The target was an RNA polymerase sigma-70 region 3 domain-containing protein from Ruminococcus.

Target sequence: MTTLGEDFGLTEYSDEFIKKIVSYRMNILKNSVPREYYTCEEIAEMENCSIDDVEKILAATAIMWTH

Starting minibinder sequence: SEPERIIDETEREYRRELREVANSPSPEARARRGQLREIINFLEAGKRALREAEREPEDPASKRVLRILSRLASASPSEIIVYIALAVSVAEQA

Here is the predicted structure of the unmutated complex.
């Protein structure tokens, strides 16, 4: 079974991290505040990680809900 | 085999929730209805991506879609929507 990293060219990240970042852009959690999608900066701050990592994951998965 | 059934079951559950909040006047219910409609739209897009992939299973994008959606059988409810979004992304890039 391939990992999500293998499927998207993101092998330096765990499946759990990839899913977490994507879930912020999905804005589907019951307890999330109704709003526009989180920015990459906001996600990086909430996850205490590099904005570059967030941007790389969202670009490679092409999750483009900001538009 | 099983991915379409899981998508259909998931969509029915979200449509049930949408009906439960359909007439509530609260701002929270209005926001939840918007979220639910977006989720249902993604489930429908995921079903279309799955059907397209099943028609041309040897195409590289189709193989990726089917591989991602094979994860649905062991997925938690929150994981289901993430996998659907990823599969739709692959299909749209193709």
């Amino acid at each position: 079974m391939t990992t999500l990293g293998e499927d998207f060219g993101l092998t330096e990240y765990s499946d759990e991290f990839i899913k977490k970042i994507v879930s912020y852009r999905m804005n589907i959690l019951k307890n999330s505040v109704p709003r526009e999608y989180y920015t990459c900066e906001e996600i990086a701050e909430m996850e205490n990680c590099s904005i570059d990592d967030v941007e790389k994951i969202l670009a490679a998965t092409a999750i483009m809900w900001t538009h | 085999s099983e991915p379409e059934r899981i998508i259909d079951e998931t969509e029915r559950e979200y449509r049930r929730e949408l009906r439960e909040v359909a007439n509530s006047p609260s701002p929270e219910a209005r926001a939840r209805r918007g979220q639910l409609r977006e989720i249902i739209n993604f489930l429908e897009a995921g079903k279309r991506a799955l059907r397209e992939a099943e028609r041309e299973p040897e195409d590289p994008a189709s193989k990726r879609v089917l591989r991602i959606l094979s994860r649905l059988a062991s997925a938690s409810p929150s994981e289901i929507i993430v996998y659907i979004a990823l599969a739709v992304s692959v299909a749209e890039q193709a």

All structures and effects of mutations were predicted by computation, not measured.

The first variant carried Ser89Gly in binder helix 4, where serine had hydrogen-bonded to the backbone of target Thr61. Under Ser89Gly, predicted binding was essentially unaffected, and the parent sequence was kept. Glycine only grazed target Thr61 and Ala62, suggesting that the bond contributed little in this pose.

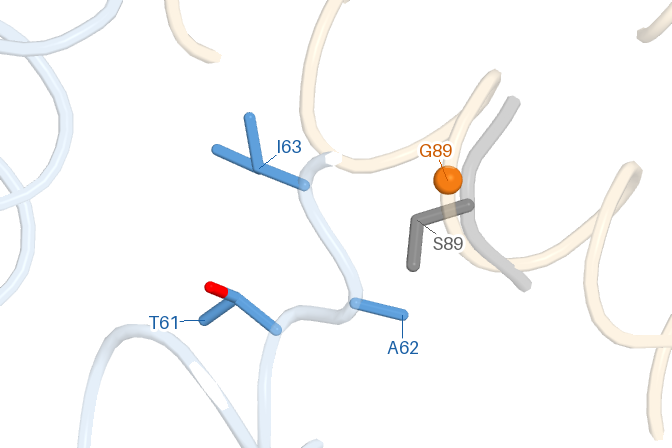
Ser89Gly, with the old side chain in gray, the new residue in orange and target Thr61, Ala62 and Ile63 in blue. Here and below, any dashes link polar atoms that lie close in one sampled model; a bond that most other predictions lack is treated as absent in the text.

Arg67Tyr in helix 3 was paired with Glu79Lys in helix 4. Arg67 had hydrogen-bonded to target Thr2 and formed a salt bridge with Asp7, while Glu79 had paired with target Lys19, close to Glu16. The combination was a large predicted loss for binding and was dropped. No reliable pose emerged. Removing both salt bridges may have outweighed any relief of repulsion from target Glu16.

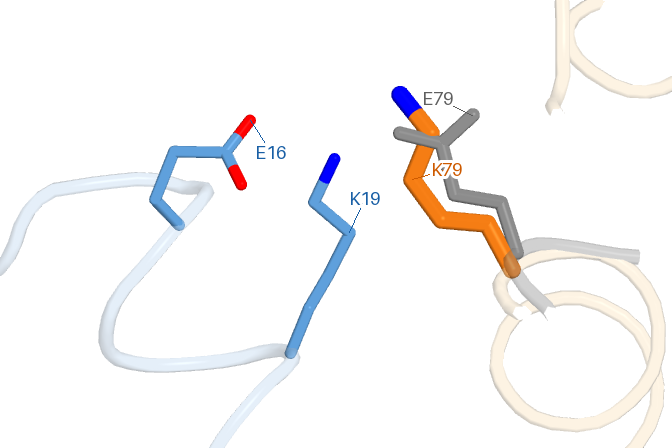
Glu79Lys, overlaid on the parent's pose, near target Glu16 and Lys19.

Glu17Leu in helix 1 came with Ala85Lys in helix 4. Glu17 had made no consistent target contact, and Ala85 had rested against target Met26. With these mutations, the modelled association seemed to deteriorate, and neither was kept. The binder could not be placed with confidence. A charge beside hydrophobic methionine was a plausible cause, although Glu17Leu could not be excluded.

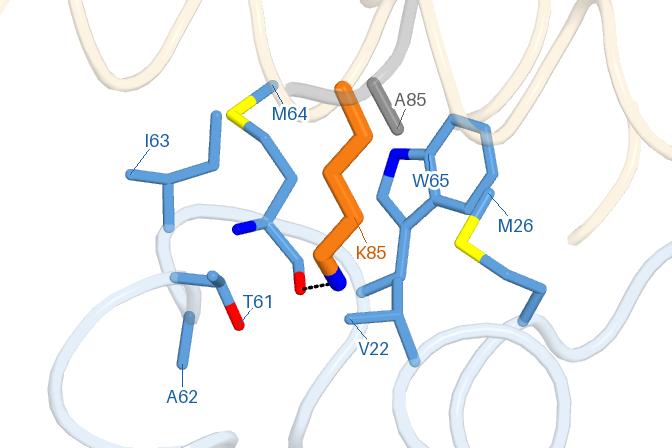
Ala85Lys with target Val22, Met26 and Thr61 through Trp65.

Glu38Ser shortened a helix 2 side chain that had just reached target Tyr37. Under this mutation, computed binding was about the same, so the parent sequence stood. Serine found no steady partner, consistent with a peripheral position.

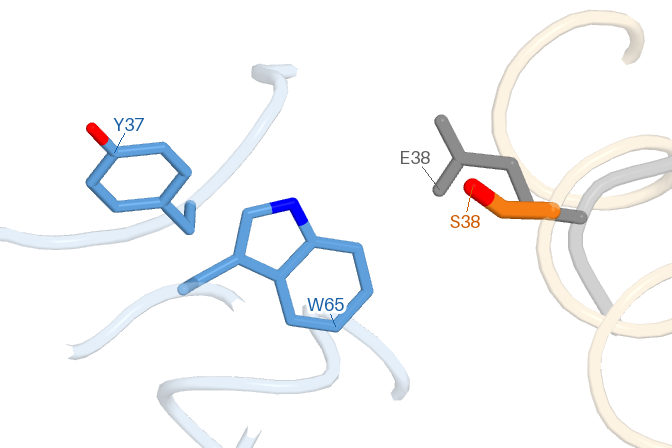
Glu38Ser near target Tyr37 and Trp65.

Arg67Tyr was next combined with Tyr83Phe in helix 4. Arg67 had engaged target Thr2 and Asp7, and Tyr83 had lain against target Leu4 and Lys19. The pair was a predicted loss for binding and was set aside. The pose was again uncertain. Both variants containing Arg67Tyr had fared poorly, which pointed to the arginine's polar contacts without isolating them.

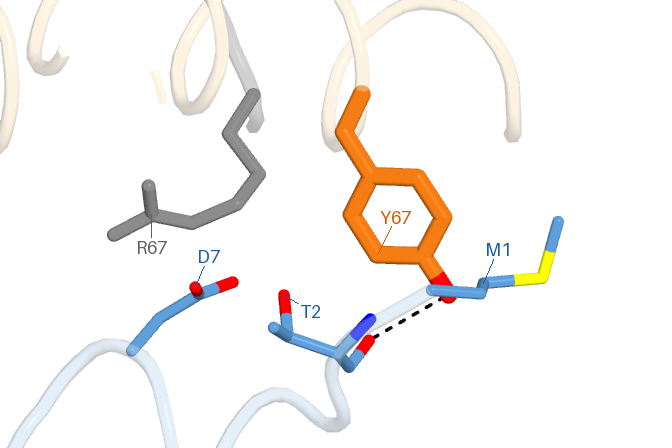
Arg67Tyr beside target Met1, Thr2 and Asp7.

Ala85Tyr put an aromatic ring where the binder's alanine had touched only target Met26. With Ala85Tyr, the predicted association seemed to improve greatly, and this variant became the parent sequence. Tyrosine packed against target Val22, Arg25, Met26, Thr61 and Ile63 and hydrogen-bonded to the Thr61 backbone. The pose shifted, bringing binder Ile81 onto target Met26 and binder Val88 onto target Ile63, while binder Tyr83 left target Leu4. The ring probably filled a largely nonpolar space that alanine could not span and that lysine suited poorly.

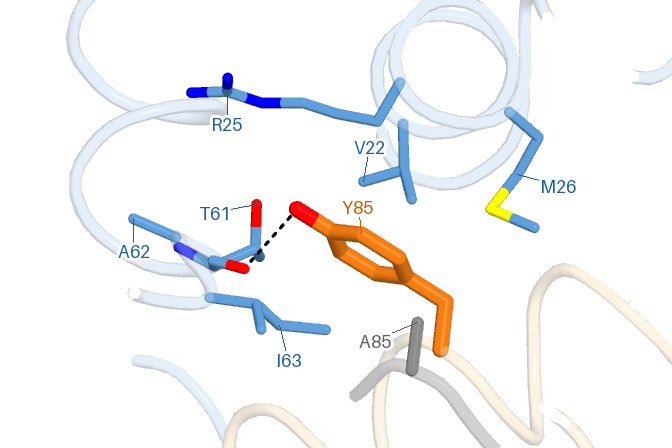
Ala85Tyr among target Val22, Arg25, Met26, Thr61 and Ile63.

Ser78Asp added a negative charge at a helix 4 position without a regular target partner. The mutation was binding-neutral in the prediction and was not retained. Aspartate only brushed target Lys30, apparently too loosely for the opposite charges to help.

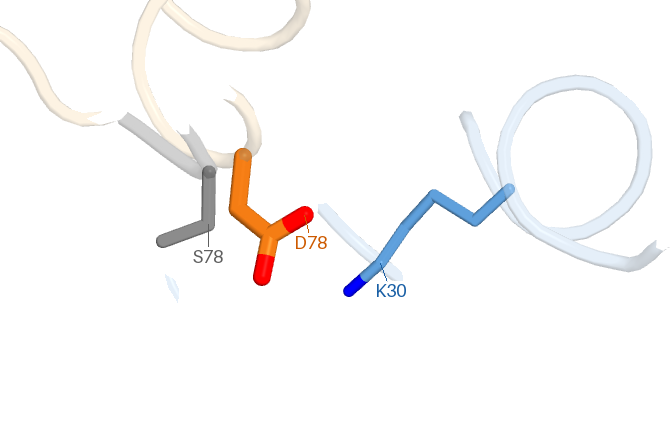
Ser78Asp near target Lys30.

Glu92Lys reversed a charge in helix 4, where glutamate had lain against target Ile63 and Met64 and bonded to the Met64 backbone. With Glu92Lys, the modelled association seemed to hold, and the parent sequence stayed. Lysine lost the bond but kept the packing and reached target Trp65, while binder Phe42 met target Ile63. Side-chain length may have mattered more than charge here.

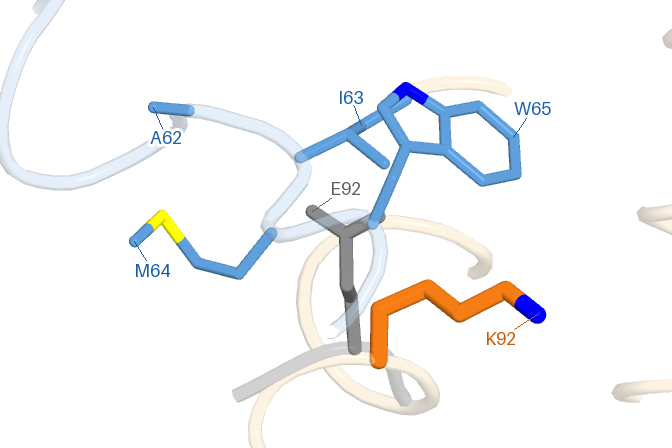
Glu92Lys beside target Ile63, Met64 and Trp65.

Arg71Phe in helix 3 was tried with Tyr85Phe. Arg71 had bonded to the backbone of target Thr2 and touched Leu4, and Tyr85 had spanned the patch around target Met26 and Thr61. Under these mutations, predicted binding was much worse, and both were discarded. Phe71 made no lasting contact, while Phe85 kept most of the packing but lost target Arg25 and the Thr61 hydrogen bond. Either loss of polar groups could have been responsible.

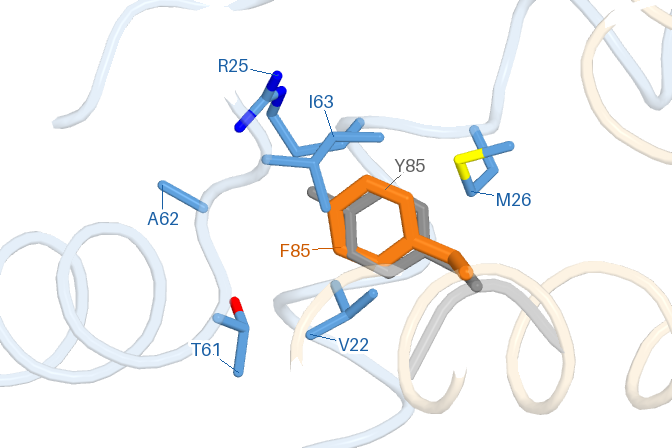
Tyr85Phe among target Val22, Arg25, Met26, Thr61 and Ile63.

Tyr85Asp exchanged the ring lying across target Met26, Thr61 and Ile63 for a short acid. It was a large computed loss for binding, so tyrosine stayed. Aspartate touched target Val22 and formed a salt bridge with Arg25 but gave up the remaining contacts. A charge pair evidently could not replace broad nonpolar packing.

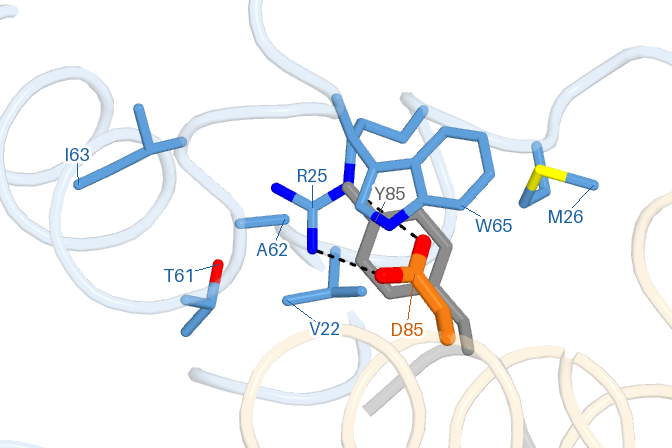
Tyr85Asp with target Val22, Arg25, Met26, Thr61 and Ile63.

Arg71Phe was then paired with Glu92Val. Arg71 had contacted target Thr2 and Leu4, and Glu92 had contacted target Ile63 and Met64. With this pair, the predicted association seemed to weaken, and the parent sequence was kept. Phe71 again lacked a stable partner, Val92 retained only target Met64, and binder Tyr85 lost its bond to target Thr61. The repeated decline cast suspicion on Arg71Phe, though valine's shorter reach may also have contributed.

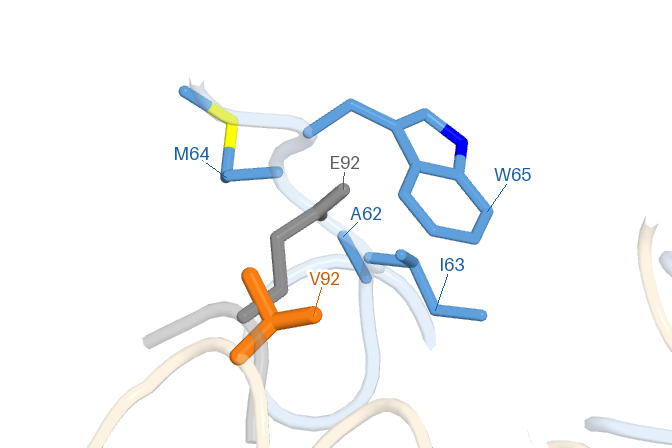
Glu92Val beside target Ile63, Met64 and Trp65.

Ile81Leu and Gln93Asn were made together in helix 4. Ile81 had rested on target Met26, and Gln93 had bonded to the backbone of target Ala60. Under these mutations, modelled binding was better, and both entered the parent sequence. Leu81 stayed on target Met26, while Asn93 bonded to the backbone of target Ala62 and Met64 and packed against Met64. Binder Val88 and Glu92 gained target Trp65, although Glu92 lost its backbone bond. The shorter amide may have fitted this target loop better, but neither mutation was tested alone.

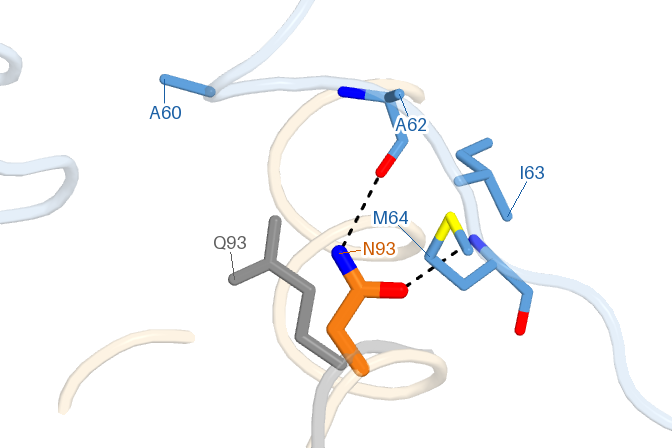
Gln93Asn with target Ala60, Ala62, Ile63 and Met64.

Phe42Leu replaced a helix 2 ring that had leaned on target Met26 and Ile63. It was a predicted gain for binding and was carried forward. Leucine only skimmed those residues. Binder Ser89 gained target Ile63, while binder Tyr85 lost target Val22 and Thr61, including the hydrogen bond. These contacts did not readily explain the gain, though the smaller side chain may have eased crowding.

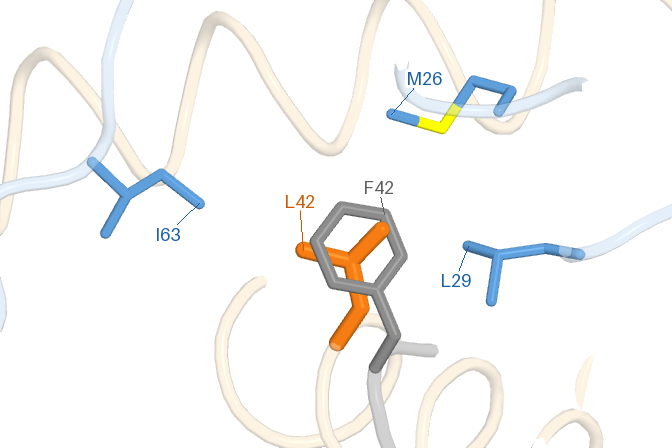
Phe42Leu near target Met26, Leu29 and Ile63.

Val82Asp and Asn93Lys both lay in helix 4. Val82 had sat against target Lys19, Val22 and Ser23, and Asn93 had bonded to target Ala62 and Met64. With these mutations, the computed association seemed to deteriorate sharply, and neither was adopted. Asp82 kept target Ser23 and paired with Lys30 but left Lys19 and Val22. Lys93 kept the bond to target Ala62 and touched Thr61 but lost Met64. Placing a charge at a packed position was a likely cost, inseparable here from the altered loop contacts.

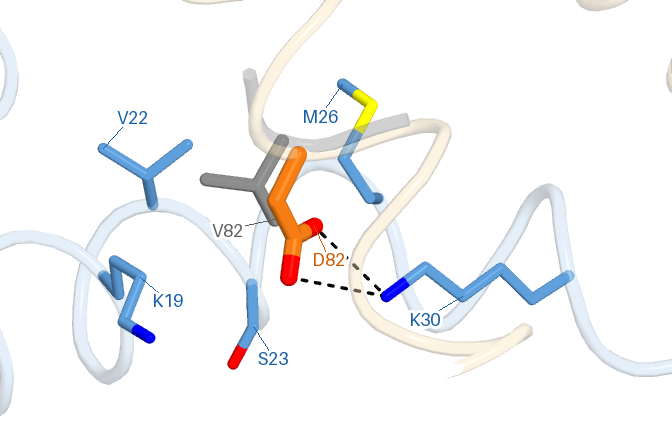
Val82Asp among target Lys19, Val22, Ser23, Met26 and Lys30.

Ser89Phe replaced a serine that by then bonded to the backbone of target Thr61 and Ala62 and touched Ile63. Under Ser89Phe, predicted binding was much worse, so serine remained. The ring contacted target Phe8 and Ala60 through Ile63, but the hydrogen bonds disappeared, and binder Gln35, Ala45 and Val88 also lost interactions. Since glycine had been tolerated in the starting design, excess bulk seemed a likelier cause than the missing hydroxyl alone.

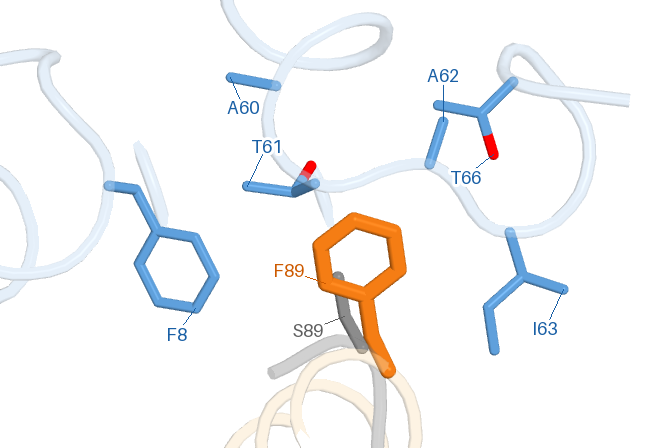
Ser89Phe with target Phe8, Ala60 through Ile63, and Thr66.

Gln35Ser shortened a helix 2 residue that had bonded to the backbone of target Ile28 and touched Leu29. It was binding-neutral in the model and was not taken up. Serine kept only the contact with target Leu29, suggesting that the hydrogen bond was dispensable.

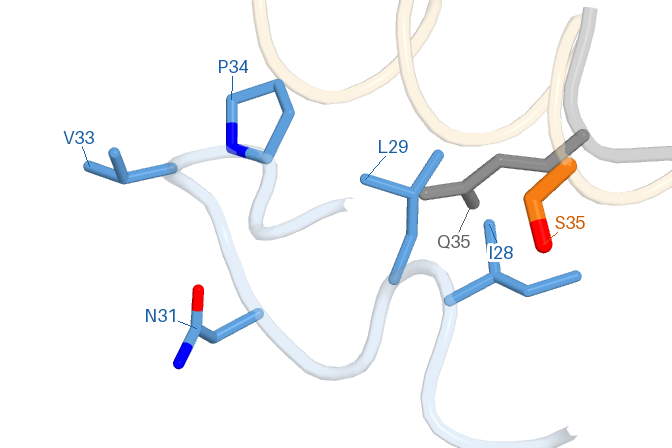
Gln35Ser near target Ile28, Leu29, Asn31, Val33 and Pro34.

The best design carried Phe42Leu, Ile81Leu, Ala85Tyr and Gln93Asn. Its interface was confidently modelled, and its predicted binding was far better than that of the start.

Final sequence: SEPERIIDETEREYRRELREVANSPSPEARARRGQLREIINLLEAGKRALREAEREPEDPASKRVLRILSRLASASPSEILVYIYLAVSVAENA

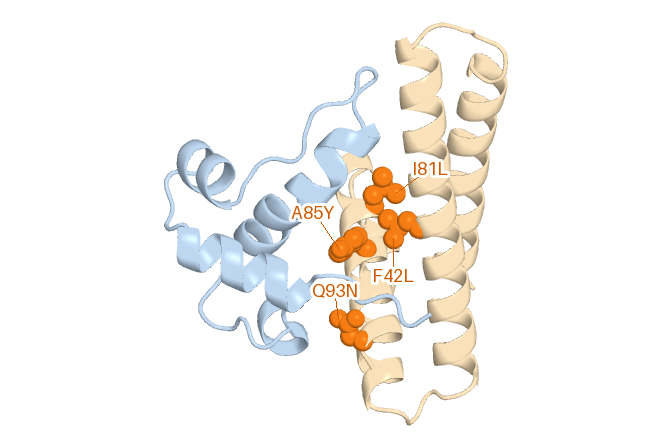
The final complex, with the target in pale blue, the binder in pale orange and side chains that differ from the start as orange spheres.

Overall, the predictions favored a binder whose helix 4 covered the target's nonpolar surface around Phe8, Val22, Met26 and Ile63. Tyrosine at binder position 85 was the clearest preference, surrounded by hydrophobic Leu81, Val82, Leu86 and Val88, with leucine preferred to phenylalanine at 42. Small polar side chains at binder positions 89 and 93 suited the target backbone from Thr61 to Met64, and position 92 accepted a long side chain of either charge. Binder Arg67, Arg71 and Glu79, which finally paired with target Asp7, Asp15 and Lys19 respectively, seemed worth keeping, though that evidence came only from combined mutations. The predictions disfavored bulk at binder position 89, an acid at 85 and probably any charge at 82 or 85, even where a new salt bridge could form.